Mutating an antibody Fv against a Vibrionaceae FtsK gamma domain-containing protein

The site on this Vibrionaceae FtsK gamma domain-containing protein posed a problem of mixed chemistry. Its helices, strands and loops placed acidic and basic side chains among hydrophobic ones, so a binder had to cover greasy patches while accommodating charges of both signs. All structures and binding outcomes described here were computational estimates, and none was measured.

Target sequence: MNHDDLMMKLEQREQRILNQVVVGLSEREVFGTSAIQRLCRIGYNFARRIVELGVSEGLFCSVNDYQFSLTEQGKALSEKIKNQQKQPL

Starting Fv: VH: QVQLQQSGAELVKPGASVKLSCTPSGFSLTNHPIQWVKQRPEQGLEWIGRIFPFAGNIKYDPKFQGKATITADTSSNTAYLQLSSLTSEDTAVYYCASFYNSPSSRKIQYYWGQGTTVTVSS VL: DIEMTQSPSSLGVSVGEKVTMSCKSSQNVLSSILGQDALAWYQQKPGQSPKLLIYWASKRYSGVPDRFTGTGSGTDFTLTISSVKAEDLAVYYCQQKYKGPLTFGAGTKLELK

Predicted starting complex, target first:
Amino acid sequence: MNHDDLMMKLEQREQRILNQVVVGLSEREVFGTSAIQRLCRIGYNFARRIVELGVSEGLFCSVNDYQFSLTEQGKALSEKIKNQQKQPL
Amino acid sequence: QVQLQQSGAELVKPGASVKLSCTPSGFSLTNHPIQWVKQRPEQGLEWIGRIFPFAGNIKYDPKFQGKATITADTSSNTAYLQLSSLTSEDTAVYYCASFYNSPSSRKIQYYWGQGTTVTVSS
Amino acid sequence: DIEMTQSPSSLGVSVGEKVTMSCKSSQNVLSSILGQDALAWYQQKPGQSPKLLIYWASKRYSGVPDRFTGTGSGTDFTLTISSVKAEDLAVYYCQQKYKGPLTFGAGTKLELK
Repeated sequence: MNHDDLMMKLEQREQRILNQVVVGLSEREVFGTSAIQRLCRIGYNFARRIVELGVSEGLFCSVNDYQFSLTEQGKALSEKIKNQQKQPL
Repeated sequence: QVQLQQSGAELVKPGASVKLSCTPSGFSLTNHPIQWVKQRPEQGLEWIGRIFPFAGNIKYDPKFQGKATITADTSSNTAYLQLSSLTSEDTAVYYCASFYNSPSSRKIQYYWGQGTTVTVSS
Repeated sequence: DIEMTQSPSSLGVSVGEKVTMSCKSSQNVLSSILGQDALAWYQQKPGQSPKLLIYWASKRYSGVPDRFTGTGSGTDFTLTISSVKAEDLAVYYCQQKYKGPLTFGAGTKLELK
């Protein structure tokens, strides 16, 4: 597997995890890295990278160094994904 | 007041190195990726790279590998761009940019620093 | 690398005119997992830092007037200014944020007659 293929697979995994967080934690006013870790079955350092990626994607707010929330855009994406999951194909 | 404060203008000789800084005020660098952008006089924007300050993950445009070194120091709340082996091609304004998504409004906020002018003069 | 092609390179207009400008990517920038085109538009006025106008191809950034509209998907994107004002004199850049390096287009310079 060359470098470009590896980077593509890592990016796809990160986006799937972002999707899981946006949907799975949408009902929380605030969540920490431990909630992400439990939901997604990932380690602490990877959860912190997901937080930083979510901020850069406009999906997460950093309330403080350890607590996060969804942006309006993150909540809207959550509702879009939830509605798609309910629709027959 | 939220802003990104950049270090002052640099006048440097060819072959030297320079280290530019970018300090957020009003928020912690820790969870907020910092991007660096170059703009030559009368030219467009070029993406240099991005750092995730906590994880330390860095991505560079291949054109800048070996030229640019991006670092962050969360204890001083400052990100850095170091440019090595300077030539006239490095004469430009250098910007930092970052998202600060407001936790109170839950809206995206995106900030650019004021830019740092680097002039490489023989 | 994903190449971003903007056209035209410059554009002369009168106040009140409708303006369109194009940004094309060499690869699809739609995240199928997130369902969002990872495309941003920036405005840079003379002597100033760039400012975000549009993210996710069509979402207007806070405080951006509704005369600015982003449209398009996949590889073809358009920024429209419905009625140009004198303060819109700037260079407009697109940027893909889909895959690093996060490349910019070369810009479209808007000049008022």

Numbering is sequential along each chain. Antibody residues are labelled VH or VL, and unlabelled residues belong to the target. Each design was built on and compared with the current lead, initially the starting Fv.

1. VH S28T with VH F52N sharply reduced predicted binding. VH Ser28 had hydrogen-bonded to Asp65, and VH Phe52, in CDR-H2, had rested against Arg49, Glu52 and Leu53. No reliable pose emerged. Trading a broad ring for a small amide was a plausible cause, though the mutations were not separated.

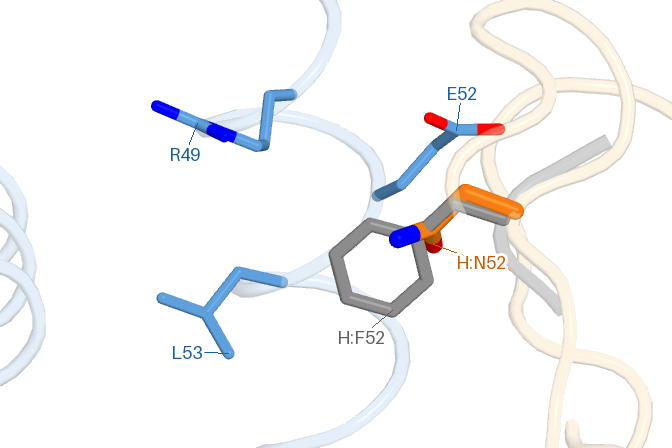
VH F52N overlaid on the earlier pose near Arg49, Glu52 and Leu53, with the old side chain gray, the new one orange and target residues blue. Dashes in these pictures mark polar contacts in a single prediction; some don't hold up in repeat predictions, and the text doesn't count them.

2. VH N57D and VL L34E together were predicted to be strongly deleterious. VH Asn57 had only grazed Arg49, as VL Leu34 had Gln15, Leu18 and Leu77. The complex could not be modelled with confidence, but a carboxylate may have been a poor neighbour for those leucines.

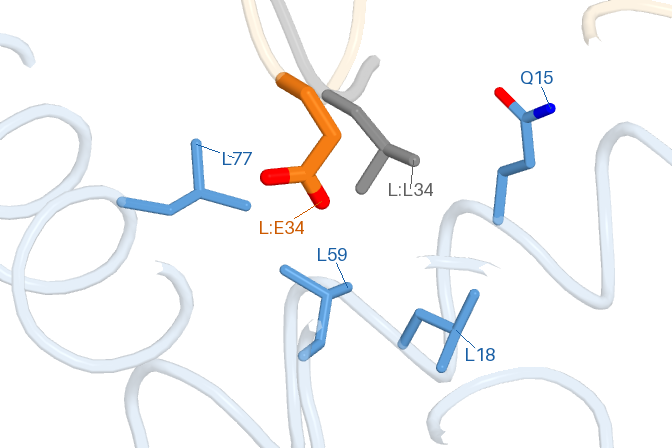
VL L34E overlaid on the earlier pose near Gln15, Leu18, Leu59 and Leu77.

3. With VH N57S and VL G35E, predicted affinity increased. VH Ser57 hydrogen-bonded to Glu52, replacing a marginal contact with Arg49. In CDR-L1, VL Glu35 formed a salt bridge with Lys80, which glycine had engaged only through its backbone. Either pairing could have helped. VH Asn31 also lost its hydrogen bond to Arg48 and gained one to the Asn64 backbone. This design became the current lead.

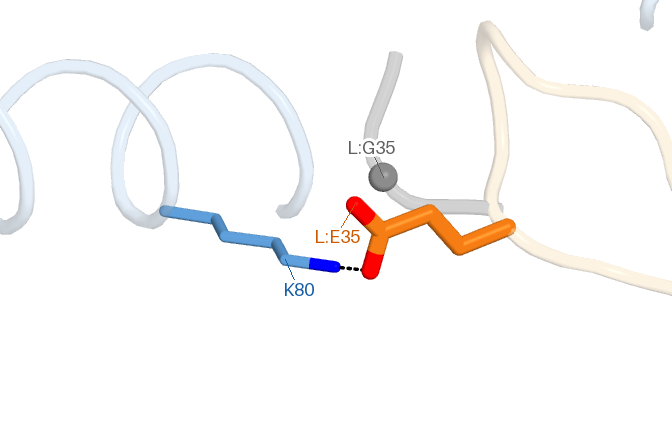
VL G35E beside Lys80.

4. The pair VH F52P and VH S105R was expected to reduce affinity greatly. In the current lead, VH Phe52 lay against Val51, Glu52 and Val55, while VH Ser105 in CDR-H3 scarcely reached Glu72. No dependable pose was found. Proline probably could not cover the valines, and it would also have constrained the loop.

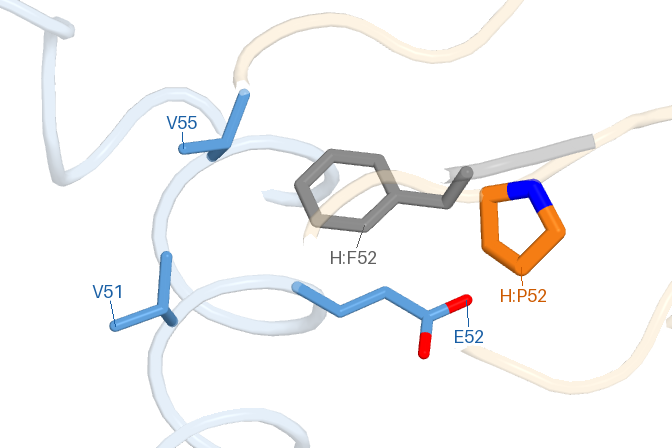
VH F52P overlaid on the earlier pose near Val51, Glu52 and Val55.

5. Combining VH F52V with VH S102N was predicted to be very damaging. VH Ser102 had merely brushed Cys61, whereas VH Phe52 had covered the valine patch. The pose became uncertain, hinting that a short hydrophobic side chain could not replace the ring.

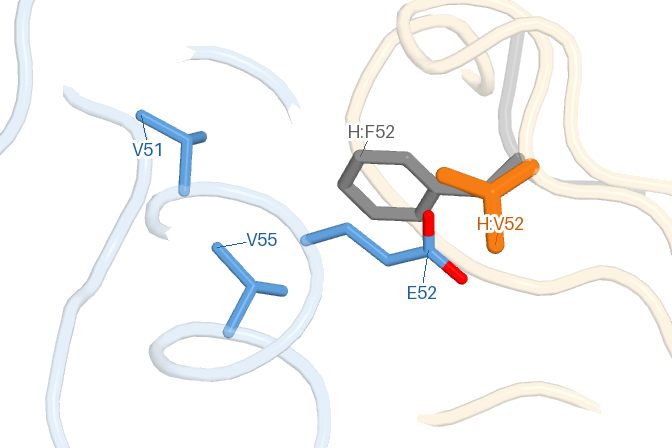
VH F52V with Val51, Glu52 and Val55.

6. For VH F54W with VL W56F, predicted affinity decreased steeply. VH Trp54 retained the phenylalanine's packing on Thr33, Arg48 and Val51 and its backbone hydrogen bond to Arg48, but lost Phe68. VH Phe52 also lost Val51. In CDR-L2, VL Trp56 had packed against Gln73, while VL Phe56 only skimmed it and Glu57. The larger indole at VH 54 may have fitted poorly and disturbed its neighbours.

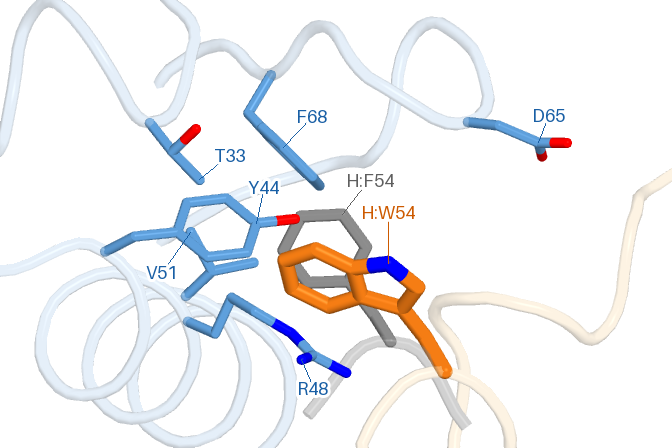
VH F54W among Thr33, Tyr44, Arg48, Val51, Asp65 and Phe68.

7. VL I33H plus VL L34Y left predicted binding much reduced. These aliphatic CDR-L1 residues had packed against the target, VL Ile33 on Gln15 and Leu18, and VL Leu34 on Glu57 and Leu59. Polar rings may have suited this leucine-bearing surface badly, though no trustworthy pose was available to show it.

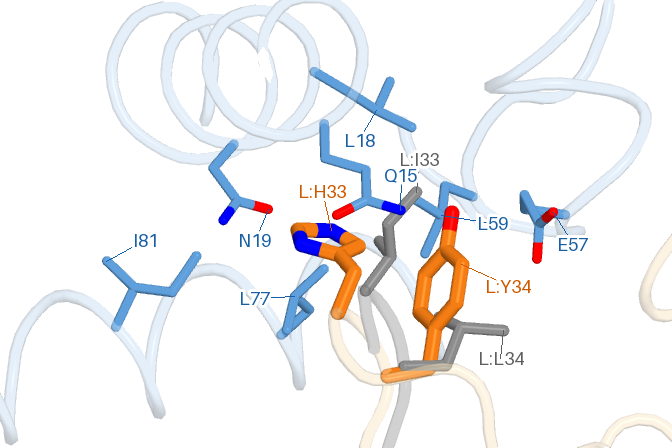
VL I33H and L34Y overlaid on the earlier pose near Gln15, Leu18, Asn19, Glu57, Leu59, Leu77 and Ile81.

8. VH F52G and VH A55V were predicted to be highly deleterious in combination. Glycine removed the ring covering Val51 and Val55, and valine added bulk where VH Ala55 had sat against Arg48 and Glu52. The Fv could not be placed confidently, and either change might have been responsible.

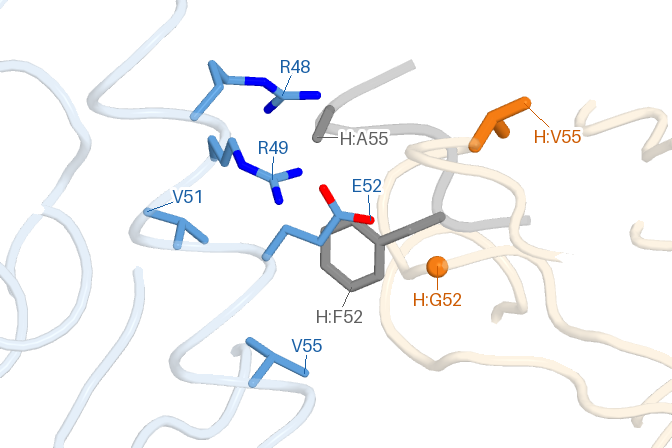
VH F52G and A55V with Arg48, Arg49, Val51, Glu52 and Val55.

9. After VH N31T and VH F54Y, predicted binding was essentially unchanged. In CDR-H1, VH Thr31 kept the hydrogen bond to Ser62 and packing on Asp65 and Phe68, but lost asparagine's bonds to the Asn64 and Asp65 backbone. VH Tyr54 reproduced the phenylalanine's contacts, including Phe68, suggesting there was room for a hydroxyl. Neither mutation was carried forward.

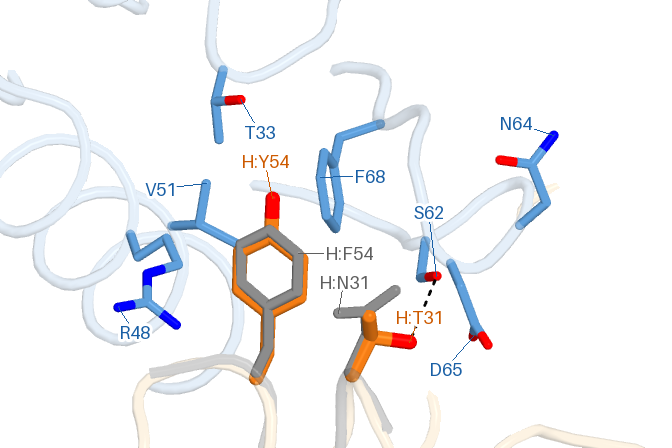
VH N31T and F54Y with Thr33, Arg48, Val51, Ser62, Asn64, Asp65 and Phe68.

10. VH R106N with VL W56T was expected to enhance affinity. In CDR-H3, VH Arg106 had made a salt bridge with Glu29 and hydrogen bonds to the Leu70 and Glu72 backbone, but lay close to positively charged Lys75. VH Asn106 simply packed on Glu72, and VL Thr56 gave up the tryptophan's contact with Gln73. Relief of charge repulsion may have contributed, although the contacts did not clearly explain the gain. Both mutations entered the current lead.

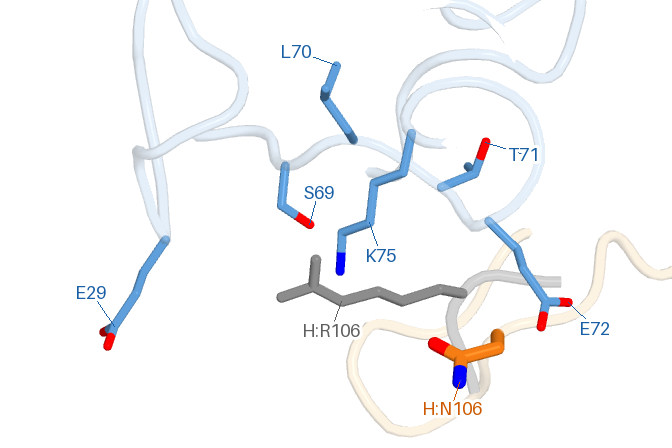
VH R106N with Glu29, Ser69, Leu70, Thr71, Glu72 and Lys75.

11. Introducing VH G56D and VL K99I improved predicted binding. VH Gly56 had made no persistent contact, whereas the aspartate formed a salt bridge with Arg48. VL 99, in CDR-L3, had no stable contact before or after. The new charge pair was the likelier explanation, though it was not tested alone. The design became the current lead.

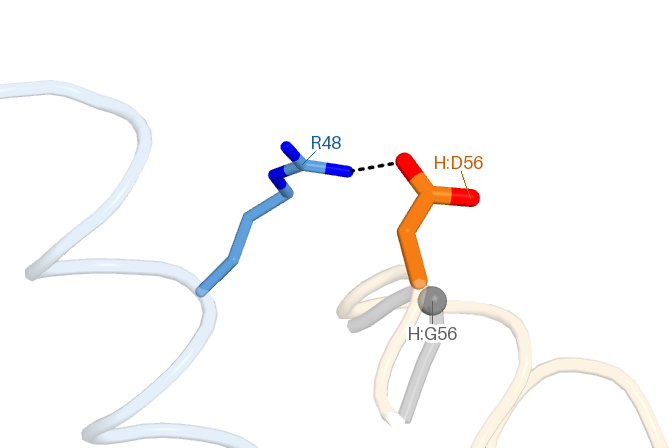
VH G56D beside Arg48.

12. Predicted affinity with VH N31L and VL K59T decreased. VH Leu31 packed on Ser62, Asp65 and Phe68 but could not make asparagine's hydrogen bonds to Ser62 and the Asn64 and Asp65 backbone. VL Thr59 lost only a faint contact with Gln73. Since threonine had been tolerated at VH 31 in design 9, the Ser62 bond may have mattered most.

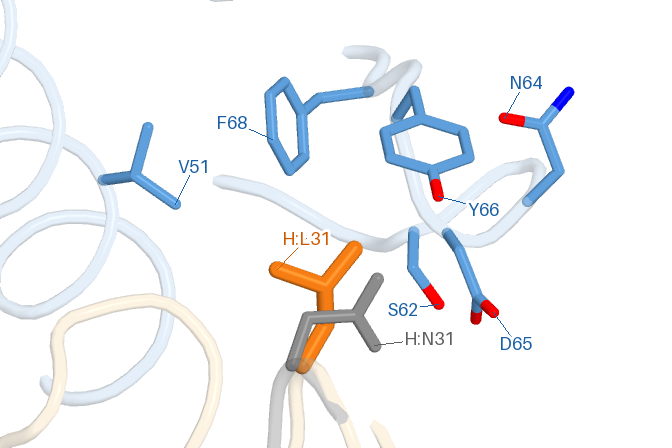
VH N31L with Val51, Ser62, Asn64, Asp65, Tyr66 and Phe68.

13. VH F54H together with VH S57R was predicted to be severely damaging. VH Phe54 had nestled among Thr33, Arg48, Val51, Tyr66 and Phe68, and VH Ser57 had hydrogen-bonded to Glu52. No credible pose remained. Histidine may have been too polar for that pocket, or the arginine repelled by Arg48 and Arg49.

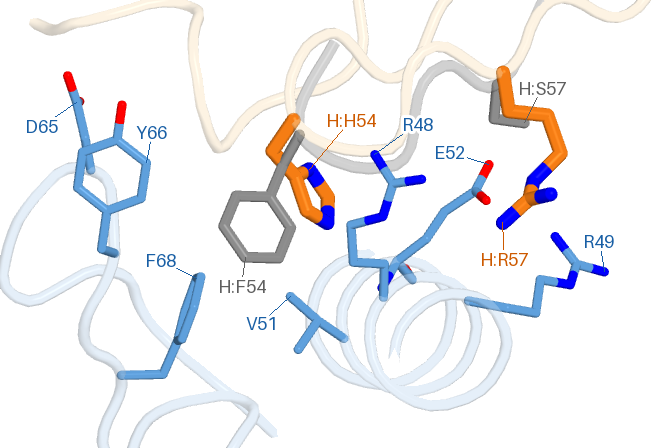
VH S57R and F54H overlaid on the earlier pose near Arg48, Arg49, Val51, Glu52, Asp65, Tyr66 and Phe68.

14. VH S104G and VL I33Q were expected to reduce affinity. VH Gly104 lost serine's slight contact with Glu72. VL Gln33 packed on Gln15, as isoleucine had, and added a hydrogen bond to Asn19. However, the pose shifted and VL Ser32 lost its bond to Gln15, which may have outweighed the addition.

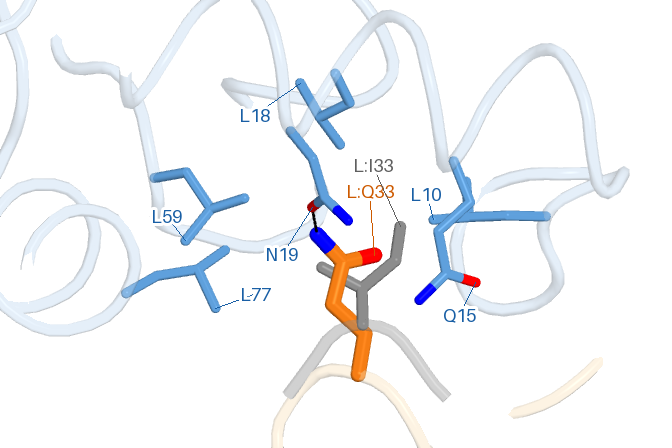
VL I33Q with Leu10, Gln15, Leu18, Asn19, Leu59 and Leu77.

15. With VH F52V and VH F54E, predicted binding was drastically reduced. The mutations removed both CDR-H2 rings, which had shared Val51 and reached Val55 and Phe68 respectively. The pose was unresolved, and a carboxylate seemed ill suited to the largely nonpolar pocket, even with Arg48 nearby.

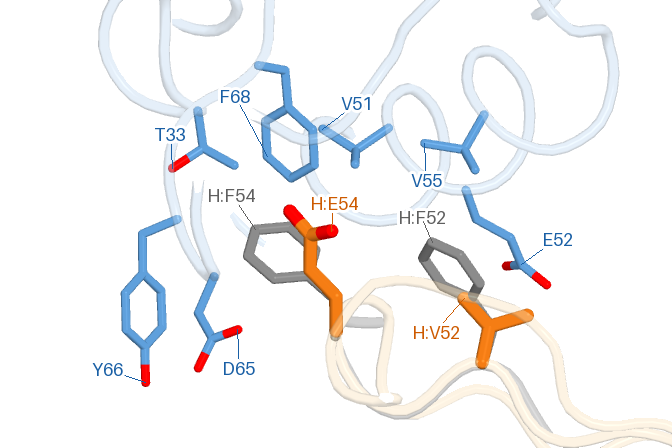
VH F54E and F52V overlaid on the earlier pose near Thr33, Val51, Glu52, Val55, Asp65, Tyr66 and Phe68.

16. VH F52E combined with VH F99S caused a large decrease in predicted affinity. Both phenylalanines had covered Val55, with VH Phe99 also reaching Ser56 from CDR-H3. No convincing complex was obtained. The mutations probably stripped that hydrophobic cover and put a negative charge beside Glu52.

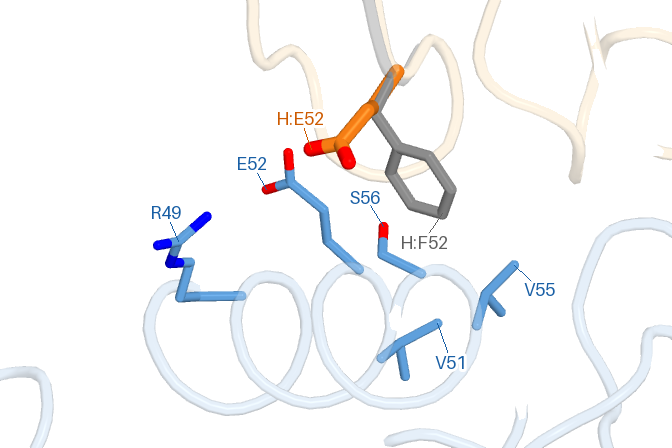
VH F52E overlaid on the earlier pose near Arg49, Val51, Glu52, Val55 and Ser56.

Design 11 was the best overall, with a confidently modelled interface and predicted binding far better than that of the starting Fv. It carried VH G56D, N57S and R106N, and VL G35E, W56T and K99I.

Final Fv: VH: QVQLQQSGAELVKPGASVKLSCTPSGFSLTNHPIQWVKQRPEQGLEWIGRIFPFADSIKYDPKFQGKATITADTSSNTAYLQLSSLTSEDTAVYYCASFYNSPSSNKIQYYWGQGTTVTVSS VL: DIEMTQSPSSLGVSVGEKVTMSCKSSQNVLSSILEQDALAWYQQKPGQSPKLLIYTASKRYSGVPDRFTGTGSGTDFTLTISSVKAEDLAVYYCQQKYIGPLTFGAGTKLELK

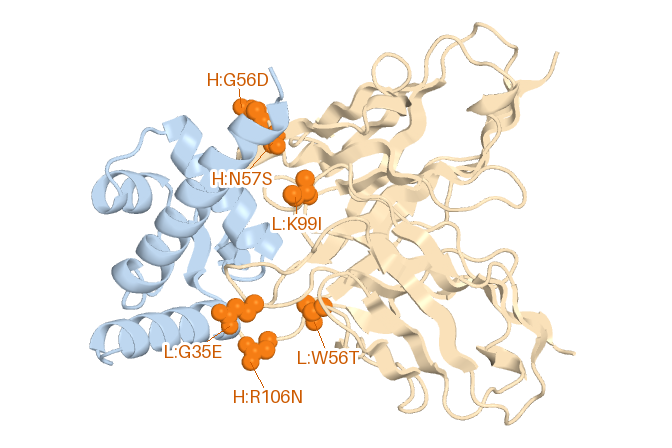
The final complex, with the target pale blue, the binder pale orange and side chains that differ from the start as orange spheres.

The predictions favored an aromatic core, with VH Phe52 and Phe99 over the Val51 and Val55 patch, and phenylalanine or tyrosine at VH 54 reaching Phe68. Around it they favored small polar residues: asparagine or threonine at VH 31 for Ser62, and serine at VH 57 for Glu52. Acids at VH 56 and VL 35 complemented Arg48 and Lys80, neutral asparagine suited VH 106 near Lys75, and aliphatic residues were preferred at VL 33 and 34. VH Asn101 also bonded to the target backbone, but was never varied.

Because the mutations came in pairs, individual preferences remained inferences. The predictions argued most consistently against replacing VH Phe52. They also disfavored tryptophan, histidine or glutamate at VH 54, leucine at VH 31, arginine at VH 57, and polar or charged replacements at VL 33 and 34.